The target is a DUF1579 family protein from Burkholderiales, and the sequence used may be a single domain of it.

Target sequence: MMEANAAKFEKPGTEHRALDIFEGKWITHGTIHAVGGEKAAEMHAVDQYEWLPGGFFMVHHVDARMDGVPAQSIEVIGYDAGRGCYVTRSYDDKGSSAEFTARLEGDNWEIDGEPMRFRGAFKDNAATLSGTWEQLGDGGKWTPWIDIELRKVT

Starting binder, a 68-residue minibinder and the first reference: MSLKELKEELREEAEKSKNPIAAKRDRFLVVFKGYFMETLEKEGRKDAPLYKIFRAQLEIALEEAKKR

Folding the sequences together gives this model.
């Protein structure tokens, strides 16, 4: 029986609806890891996720300050059925853009890319998302660079 | 070494690198983290933790690139 590929994109499916866990406003605190004997730096953000009309794409607004220096971006999260994963595209206030893949498996939220990746999990009945951004070193070893915790506000 | 010189040297090493992942990482260091360092310098905040962390990362990356 032939697969009805067009029907899968006529309306949002389970993988799109799974992104509901993100929807809303989150207050974020993060710690930027020291390399040597330096003190760690802090990051604070407001992260807001909202559905683009139609229910196929989640739009994520980042309003962050790293040691008080503004860092702003927008990220669009969609599902790629052919690849069997989420695909994210982001654009920032420094003129940069990036594409990542992501998976939501149980409570685990994992974002993959090079040279950065995220490993985190939802906790507290989806009221908290905690995790670490890691960066790839020369020897192929992932090292942490930012730990973050997002707390959902009502 | 000035921040400008550090960034220029690392950018040059990234451009000639045969390791595409290392090159991408080094360009990210120069563009993204370099921007924060420039902002902090303009604010007179070279003693800020973020500046010191990013400076160390750029310096380490340059040293590793020259060893390749």

Every structure, contact and change in affinity described here was computed by a structure prediction model, and none has been confirmed by experiment.

**Trial 1: position 50**

The mutation was L to N at position 50, in the binder's helix 3. This variant was a poorer predicted binder, so the reference stayed as it was. In the reference, L50 packed against the target's I32, A41 and M66 as well as D67, and its backbone hydrogen-bonded to D67. N50 kept that backbone bond and added a hydrogen bond to D67, but its contacts with I32, A41 and M66 were gone. The salt bridge between the binder's R45 and D67 also disappeared. A likely reason is that a small polar side chain could not replace leucine's greasy contact with the nonpolar residues.

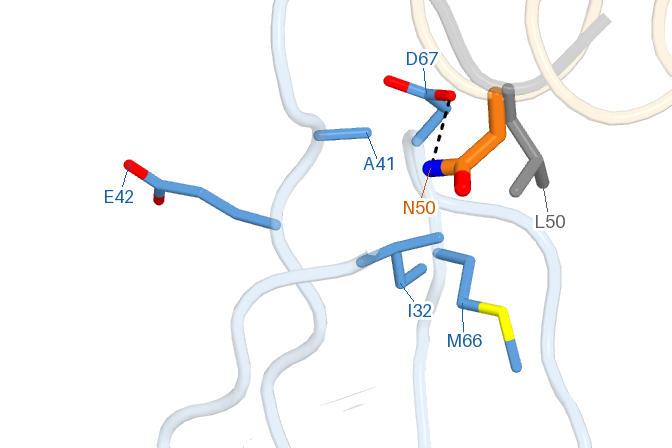
Close-up of L50N with the target's I32, A41, M66 and D67, showing the old side chain in gray, the new one in orange and the target residues in blue. In every panel, a dashed line is a polar contact in that particular model; the discussion ignores those that don't recur across predictions.

**Trial 2: positions 36 and 56**

Two mutations were made together: F to H at position 36 in helix 2, and A to I at position 56 in helix 3. The pair ranked higher than the reference and became the new reference. F36 had packed on the target's M66, V69, A71 and K94; H36 kept only M66 and V69. At the other site, A56 had touched V35, and the larger I56 reached both V35 and E38. The added nonpolar bulk at position 56 may have helped, but the two mutations were never separated, so neither can take the credit.

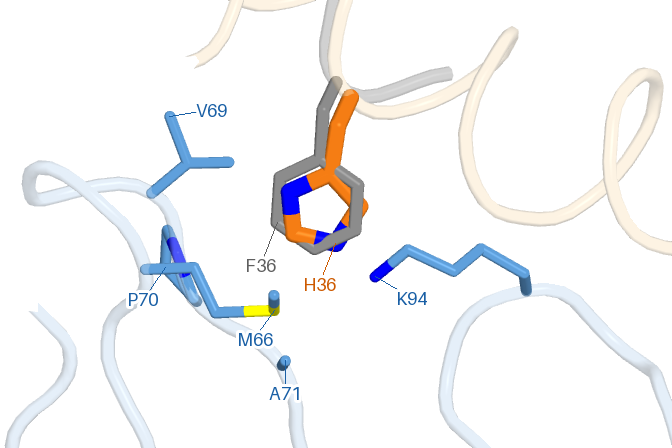
Close-up of F36H with the target's M66, V69, A71 and K94.

**Trial 3: positions 35 and 53**

This variant combined Y to E at position 35 in helix 2 with I to F at position 53 in helix 3. Its predicted affinity was far lower, and the reference was kept. Y35 had packed on the target's K94, and E35 still did. I53 had sat against A34, V35 and A40; F53 held those contacts and added H33. The losses were nearby: the binder's P49 no longer touched K39 or A41, and the backbone bond from L50 to D67 was gone. One possible reading is that the bulkier phenylalanine disturbed its neighbors, though the pairing leaves the blame unassigned.

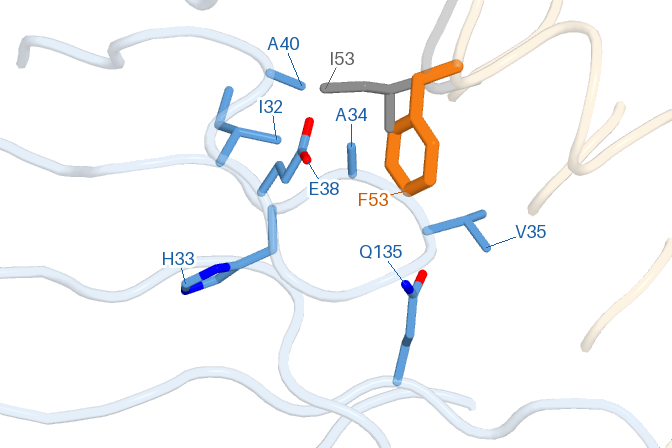
Close-up of I53F with the target's H33, A34, V35 and A40.

**Trial 4: position 33**

Here the single mutation was K to N at position 33, in helix 2. It was expected to enhance affinity, and the variant became the new reference. K33 had hydrogen-bonded to the target's Q135 and packed on W145, whereas N33 made no lasting contact with the target. Elsewhere, the side chain of the binder's R25 gained a hydrogen bond to the backbone of L136. Shedding a positive charge beside a large aromatic residue may have been favorable, but the contacts at position 33 alone do not explain the gain.

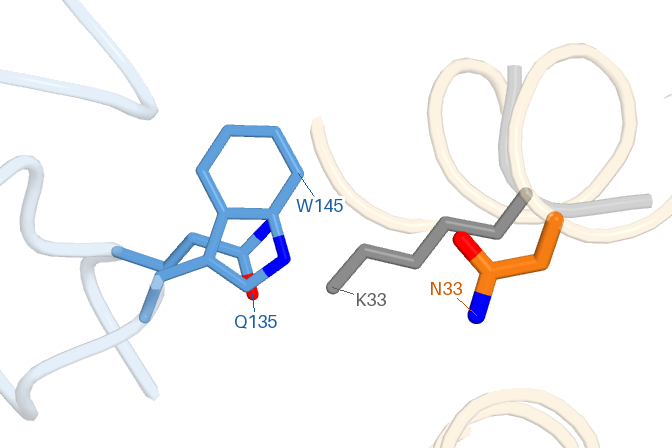
Close-up of K33N with the target's Q135 and W145.

**Trial 5: positions 45 and 57**

R to I at position 45, in a loop, was paired with Q to R at position 57, in helix 3. The result was a much poorer predicted binder, and the reference did not change. R45 had formed a salt bridge with the target's D67 and a side-chain hydrogen bond to that residue's backbone, while Q57 had packed on V35. The model could not place this variant reliably, so its new contacts cannot be read. Isoleucine has no charge with which to pair with D67, a plausible part of the drop, but the effect of R57 was not isolated.

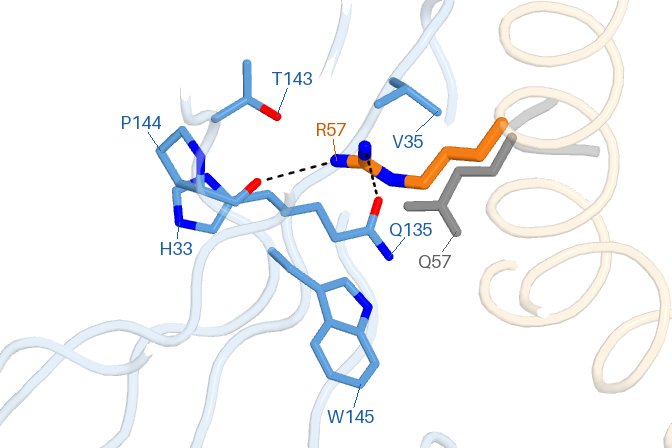
Close-up of Q57R with the target's H33, V35, Q135 and W145.

**Trial 6: position 64**

The mutation was E to I at position 64, near the end of helix 3. Predicted affinity fell sharply, and the variant was dropped. E64 had packed on the target's D138 despite both residues being negatively charged. Removing that like charge might have been expected to help, yet the variant had no dependable predicted pose. The known contacts do not explain why.

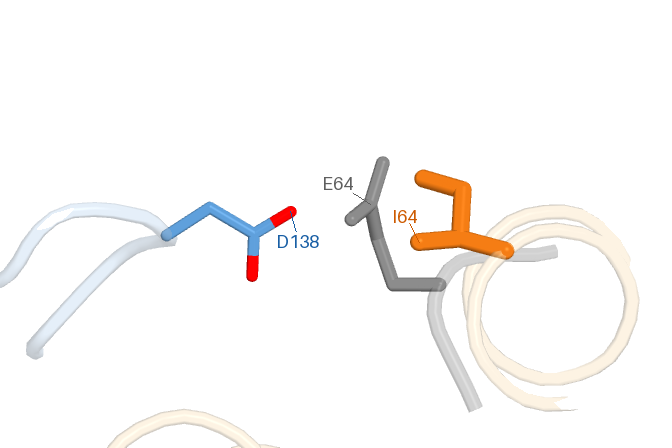
Close-up of E64I with the target's D138.

**Trial 7: position 36**

This time H was changed to M at position 36. The variant was predicted to bind about as well as the reference, which stayed in place. H36 had packed on the target's M66, V69 and K94, and M36 packed on the same three. Small shifts appeared elsewhere: the binder's F32 gained A71, I53 gained V35, and Q57 lost V35. The matching contacts fit the level result, and suggest that this spot does not need an aromatic ring.

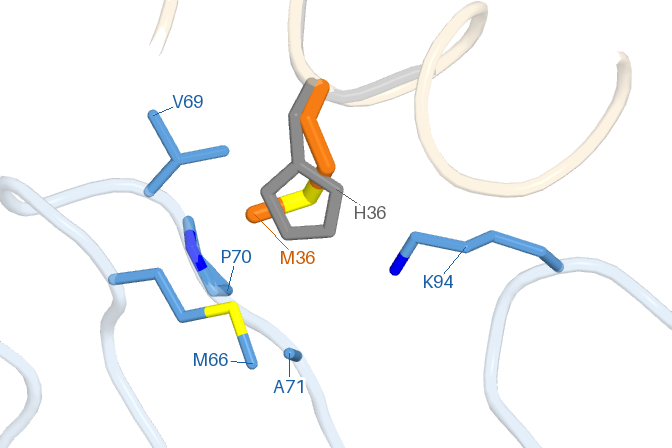
Close-up of H36M with the target's M66, V69 and K94.

**Trial 8: positions 50 and 57**

Two helix 3 mutations were combined: L to N at position 50 and Q to V at position 57. This variant ranked far lower, leaving the reference untouched. L50 had covered the target's I32, A41, M66 and D67, with its backbone bonded to D67, and Q57 had packed on V35. No trustworthy pose emerged to show what replaced those contacts. The loss of nonpolar surface at position 50 probably contributed, since the same mutation was also unfavorable alone in an earlier reference. The share due to V57 is unknown.

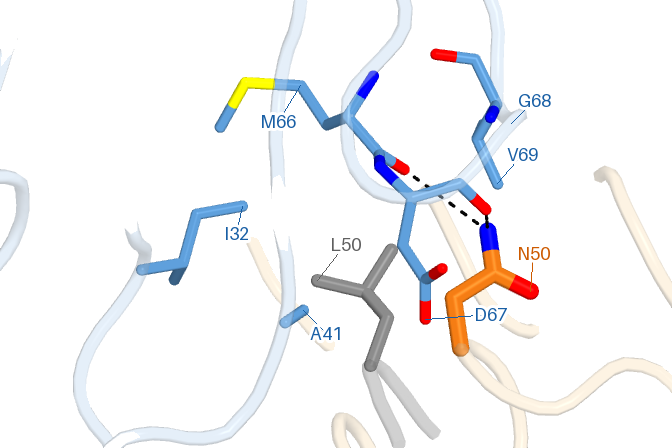
Close-up of L50N with the target's I32, A41, M66 and D67.

**Trial 9: position 50**

L was changed to I at position 50. The variant was expected to reduce affinity, so the reference stood. I50 reproduced every direct contact of L50: packing on the target's I32, A41, M66 and D67, plus the backbone bond to D67. What went missing was nearby, namely the salt bridge from the binder's R45 to D67 and the packing of Q57 on V35. Isoleucine is just as nonpolar but shaped differently, which may have been enough to unsettle those neighbors.

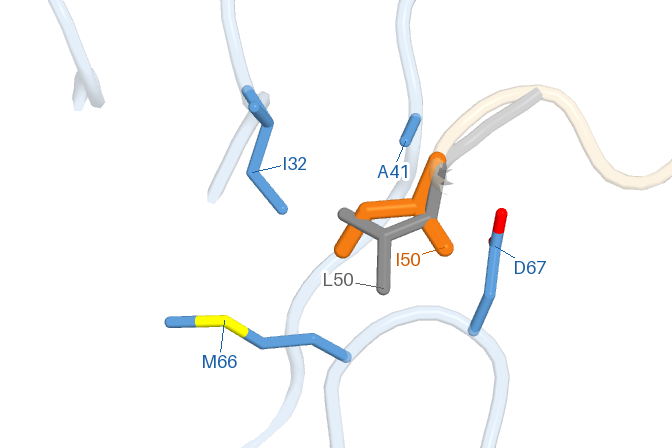
Close-up of L50I with the target's I32, A41, M66 and D67.

**Trial 10: positions 25 and 49**

R to I at position 25 in helix 2 was tested with P to N at position 49 in helix 3. The variant was a far poorer predicted binder, and the reference was retained. R25 had packed on the target's P115, formed a salt bridge with D138 and used its side chain to hydrogen-bond to the backbone of L136. P49 had packed on K39 and A41. The variant's own pose was too uncertain to interpret. Isoleucine cannot form R25's salt bridge, a likely cost, although the contribution of N49 remains open.

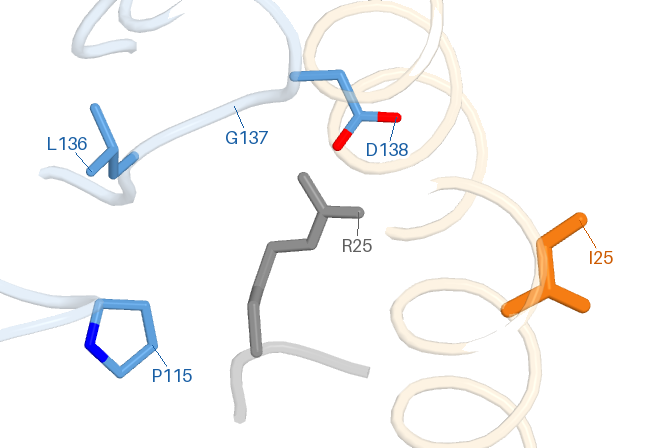
Close-up of R25I, with the variant laid onto the earlier design's pose, and the target's P115, L136 and D138.

**Trial 11: position 42**

The mutation was K to A at position 42, in helix 2. Predicted affinity was essentially unchanged, and the reference was kept. Neither K42 nor A42 made a steady contact with the target. That absence is consistent with the flat result.

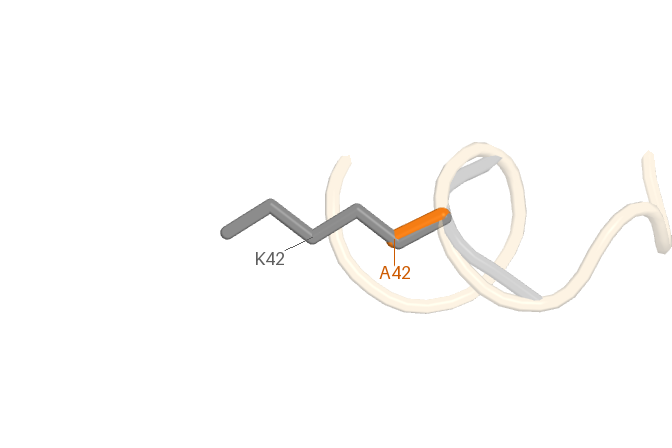
Close-up of K42A, with no target residue close enough to be drawn.

**Trial 12: positions 31 and 64**

V to Y at position 31 in helix 2 came with E to K at position 64 in helix 3. Together they ranked lower than the reference, which was not replaced. V31 had only grazed the target's K94 and S96; Y31 packed on both and hydrogen-bonded to D92. K64 still packed on D138, now with an opposite charge in place of a like one. On paper both changes look helpful, so the visible contacts do not account for the decline, and the two mutations cannot be told apart.

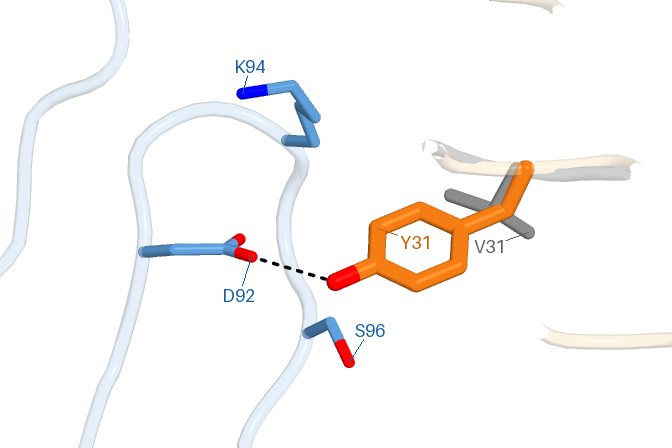
Close-up of V31Y with the target's D92, K94 and S96.

**Trial 13: position 29**

L was replaced by Q at position 29, in helix 2. The variant came out level with the reference in predicted affinity, and nothing was carried forward. L29 had made only marginal contact with the target's Q135, while Q29 formed a hydrogen bond to it. One new polar contact, perhaps at the margin of the interface, did not translate into a predicted gain.

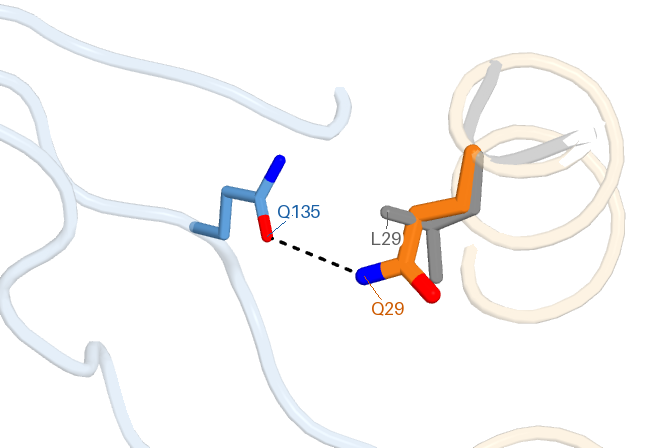
Close-up of L29Q with the target's Q135.

**Trial 14: positions 45 and 53**

This variant joined R to T at position 45, in the loop, with I to K at position 53, in helix 3. It was expected to reduce affinity greatly, and the reference remained. R45 had bridged to the target's D67 and bonded to its backbone; I53 had packed on I32, A34, E38, A40 and A41. The model gave no reliable placement for the new side chains. Threonine lacks the charge to pair with D67, and lysine puts a charge among mostly nonpolar residues, so either or both could have contributed.

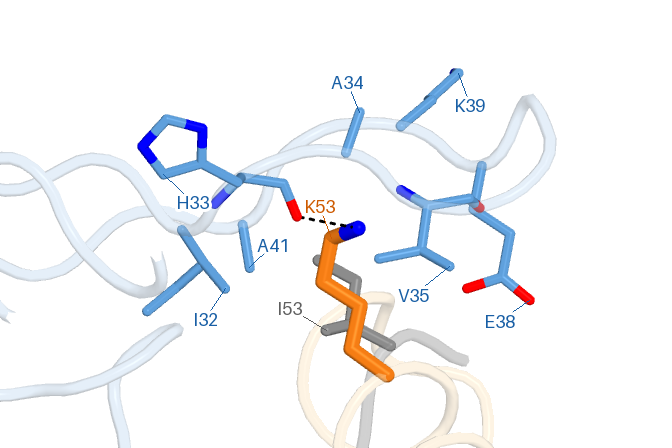
Close-up of I53K with the target's I32, A34, E38 and A41.

**Trial 15: position 29**

L was changed to E at position 29. Predicted affinity again matched that of the reference, which was left alone. Like L29, E29 had only slight contact with the target's Q135. With so little contact before or after, a negligible effect is unsurprising.

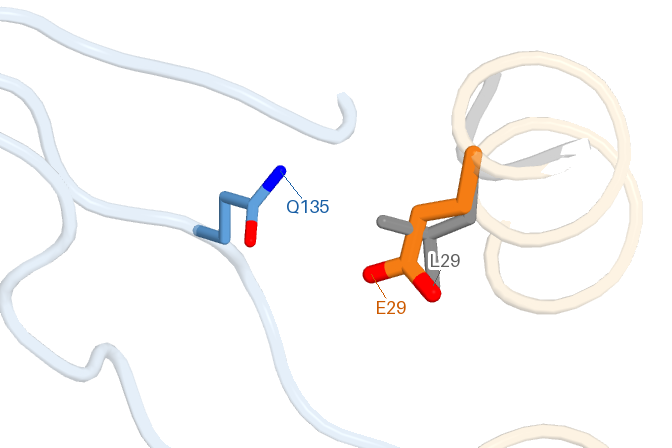
Close-up of L29E with the target's Q135.

**Trial 16: position 40**

The mutation was L to Y at position 40, in helix 2. This variant ranked far lower, and the reference held. L40 had packed on the target's V69. No dependable pose was available for Y40, so its contacts are unknown. Tyrosine is larger and more polar than leucine, and may have fitted poorly beside V69.

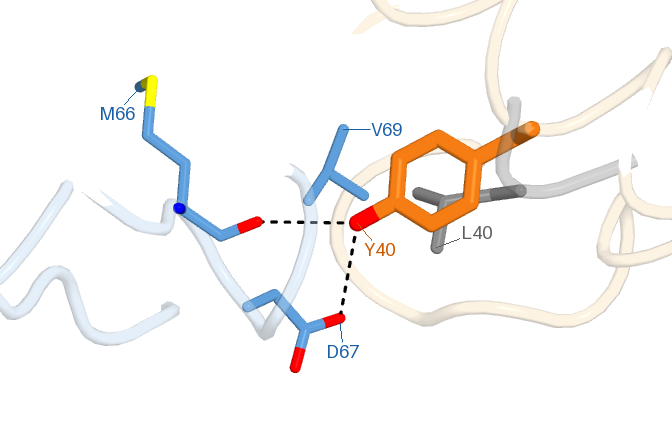
Close-up of L40Y with the target's M66, D67 and V69.

**The best design and what this target favors**

The best design was the variant from trial 4, carrying F36H, A56I and K33N; its predicted affinity was far higher than that of the starting binder.

Final sequence: MSLKELKEELREEAEKSKNPIAAKRDRFLVVFNGYHMETLEKEGRKDAPLYKIFRIQLEIALEEAKKR

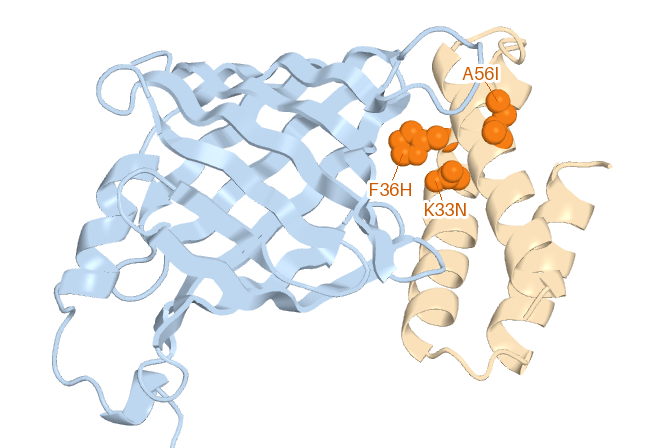
The whole final complex, with the target in pale blue, the binder in pale orange and the side chains that differ from the start as orange spheres.

The predictions favor a nonpolar center framed by charge pairs. At position 50, leucine suits the target's I32, A41 and M66: both asparagine and isoleucine were unfavorable there. Position 53 appears to want isoleucine, and position 40 leucine; phenylalanine or lysine at 53 came with large predicted losses, though always beside a second mutation, while tyrosine at 40 failed alone.

Arginines at 45 and 25 are worth keeping, to face D67 and D138 respectively. Their replacements were tested only in pairs, so that advice is probable rather than proven. E64 is also best left alone, even though its charge matches that of D138: isoleucine was strongly unfavorable, and lysine was part of a weaker predicted binder.

Position 33, near W145, favors asparagine over lysine. Position 36 accepts histidine or methionine equally, and isoleucine at 56 belongs to the best design, but its separate value is untested. Positions 29 and 42 tolerated the changes tried and offer room for other needs.

The main things to avoid are polar or poorly shaped side chains in the nonpolar center and the loss of arginines facing acidic residues. An extra contact is not a reliable sign of improvement: Y31 and Q29 both gained hydrogen bonds without a predicted benefit to their variants.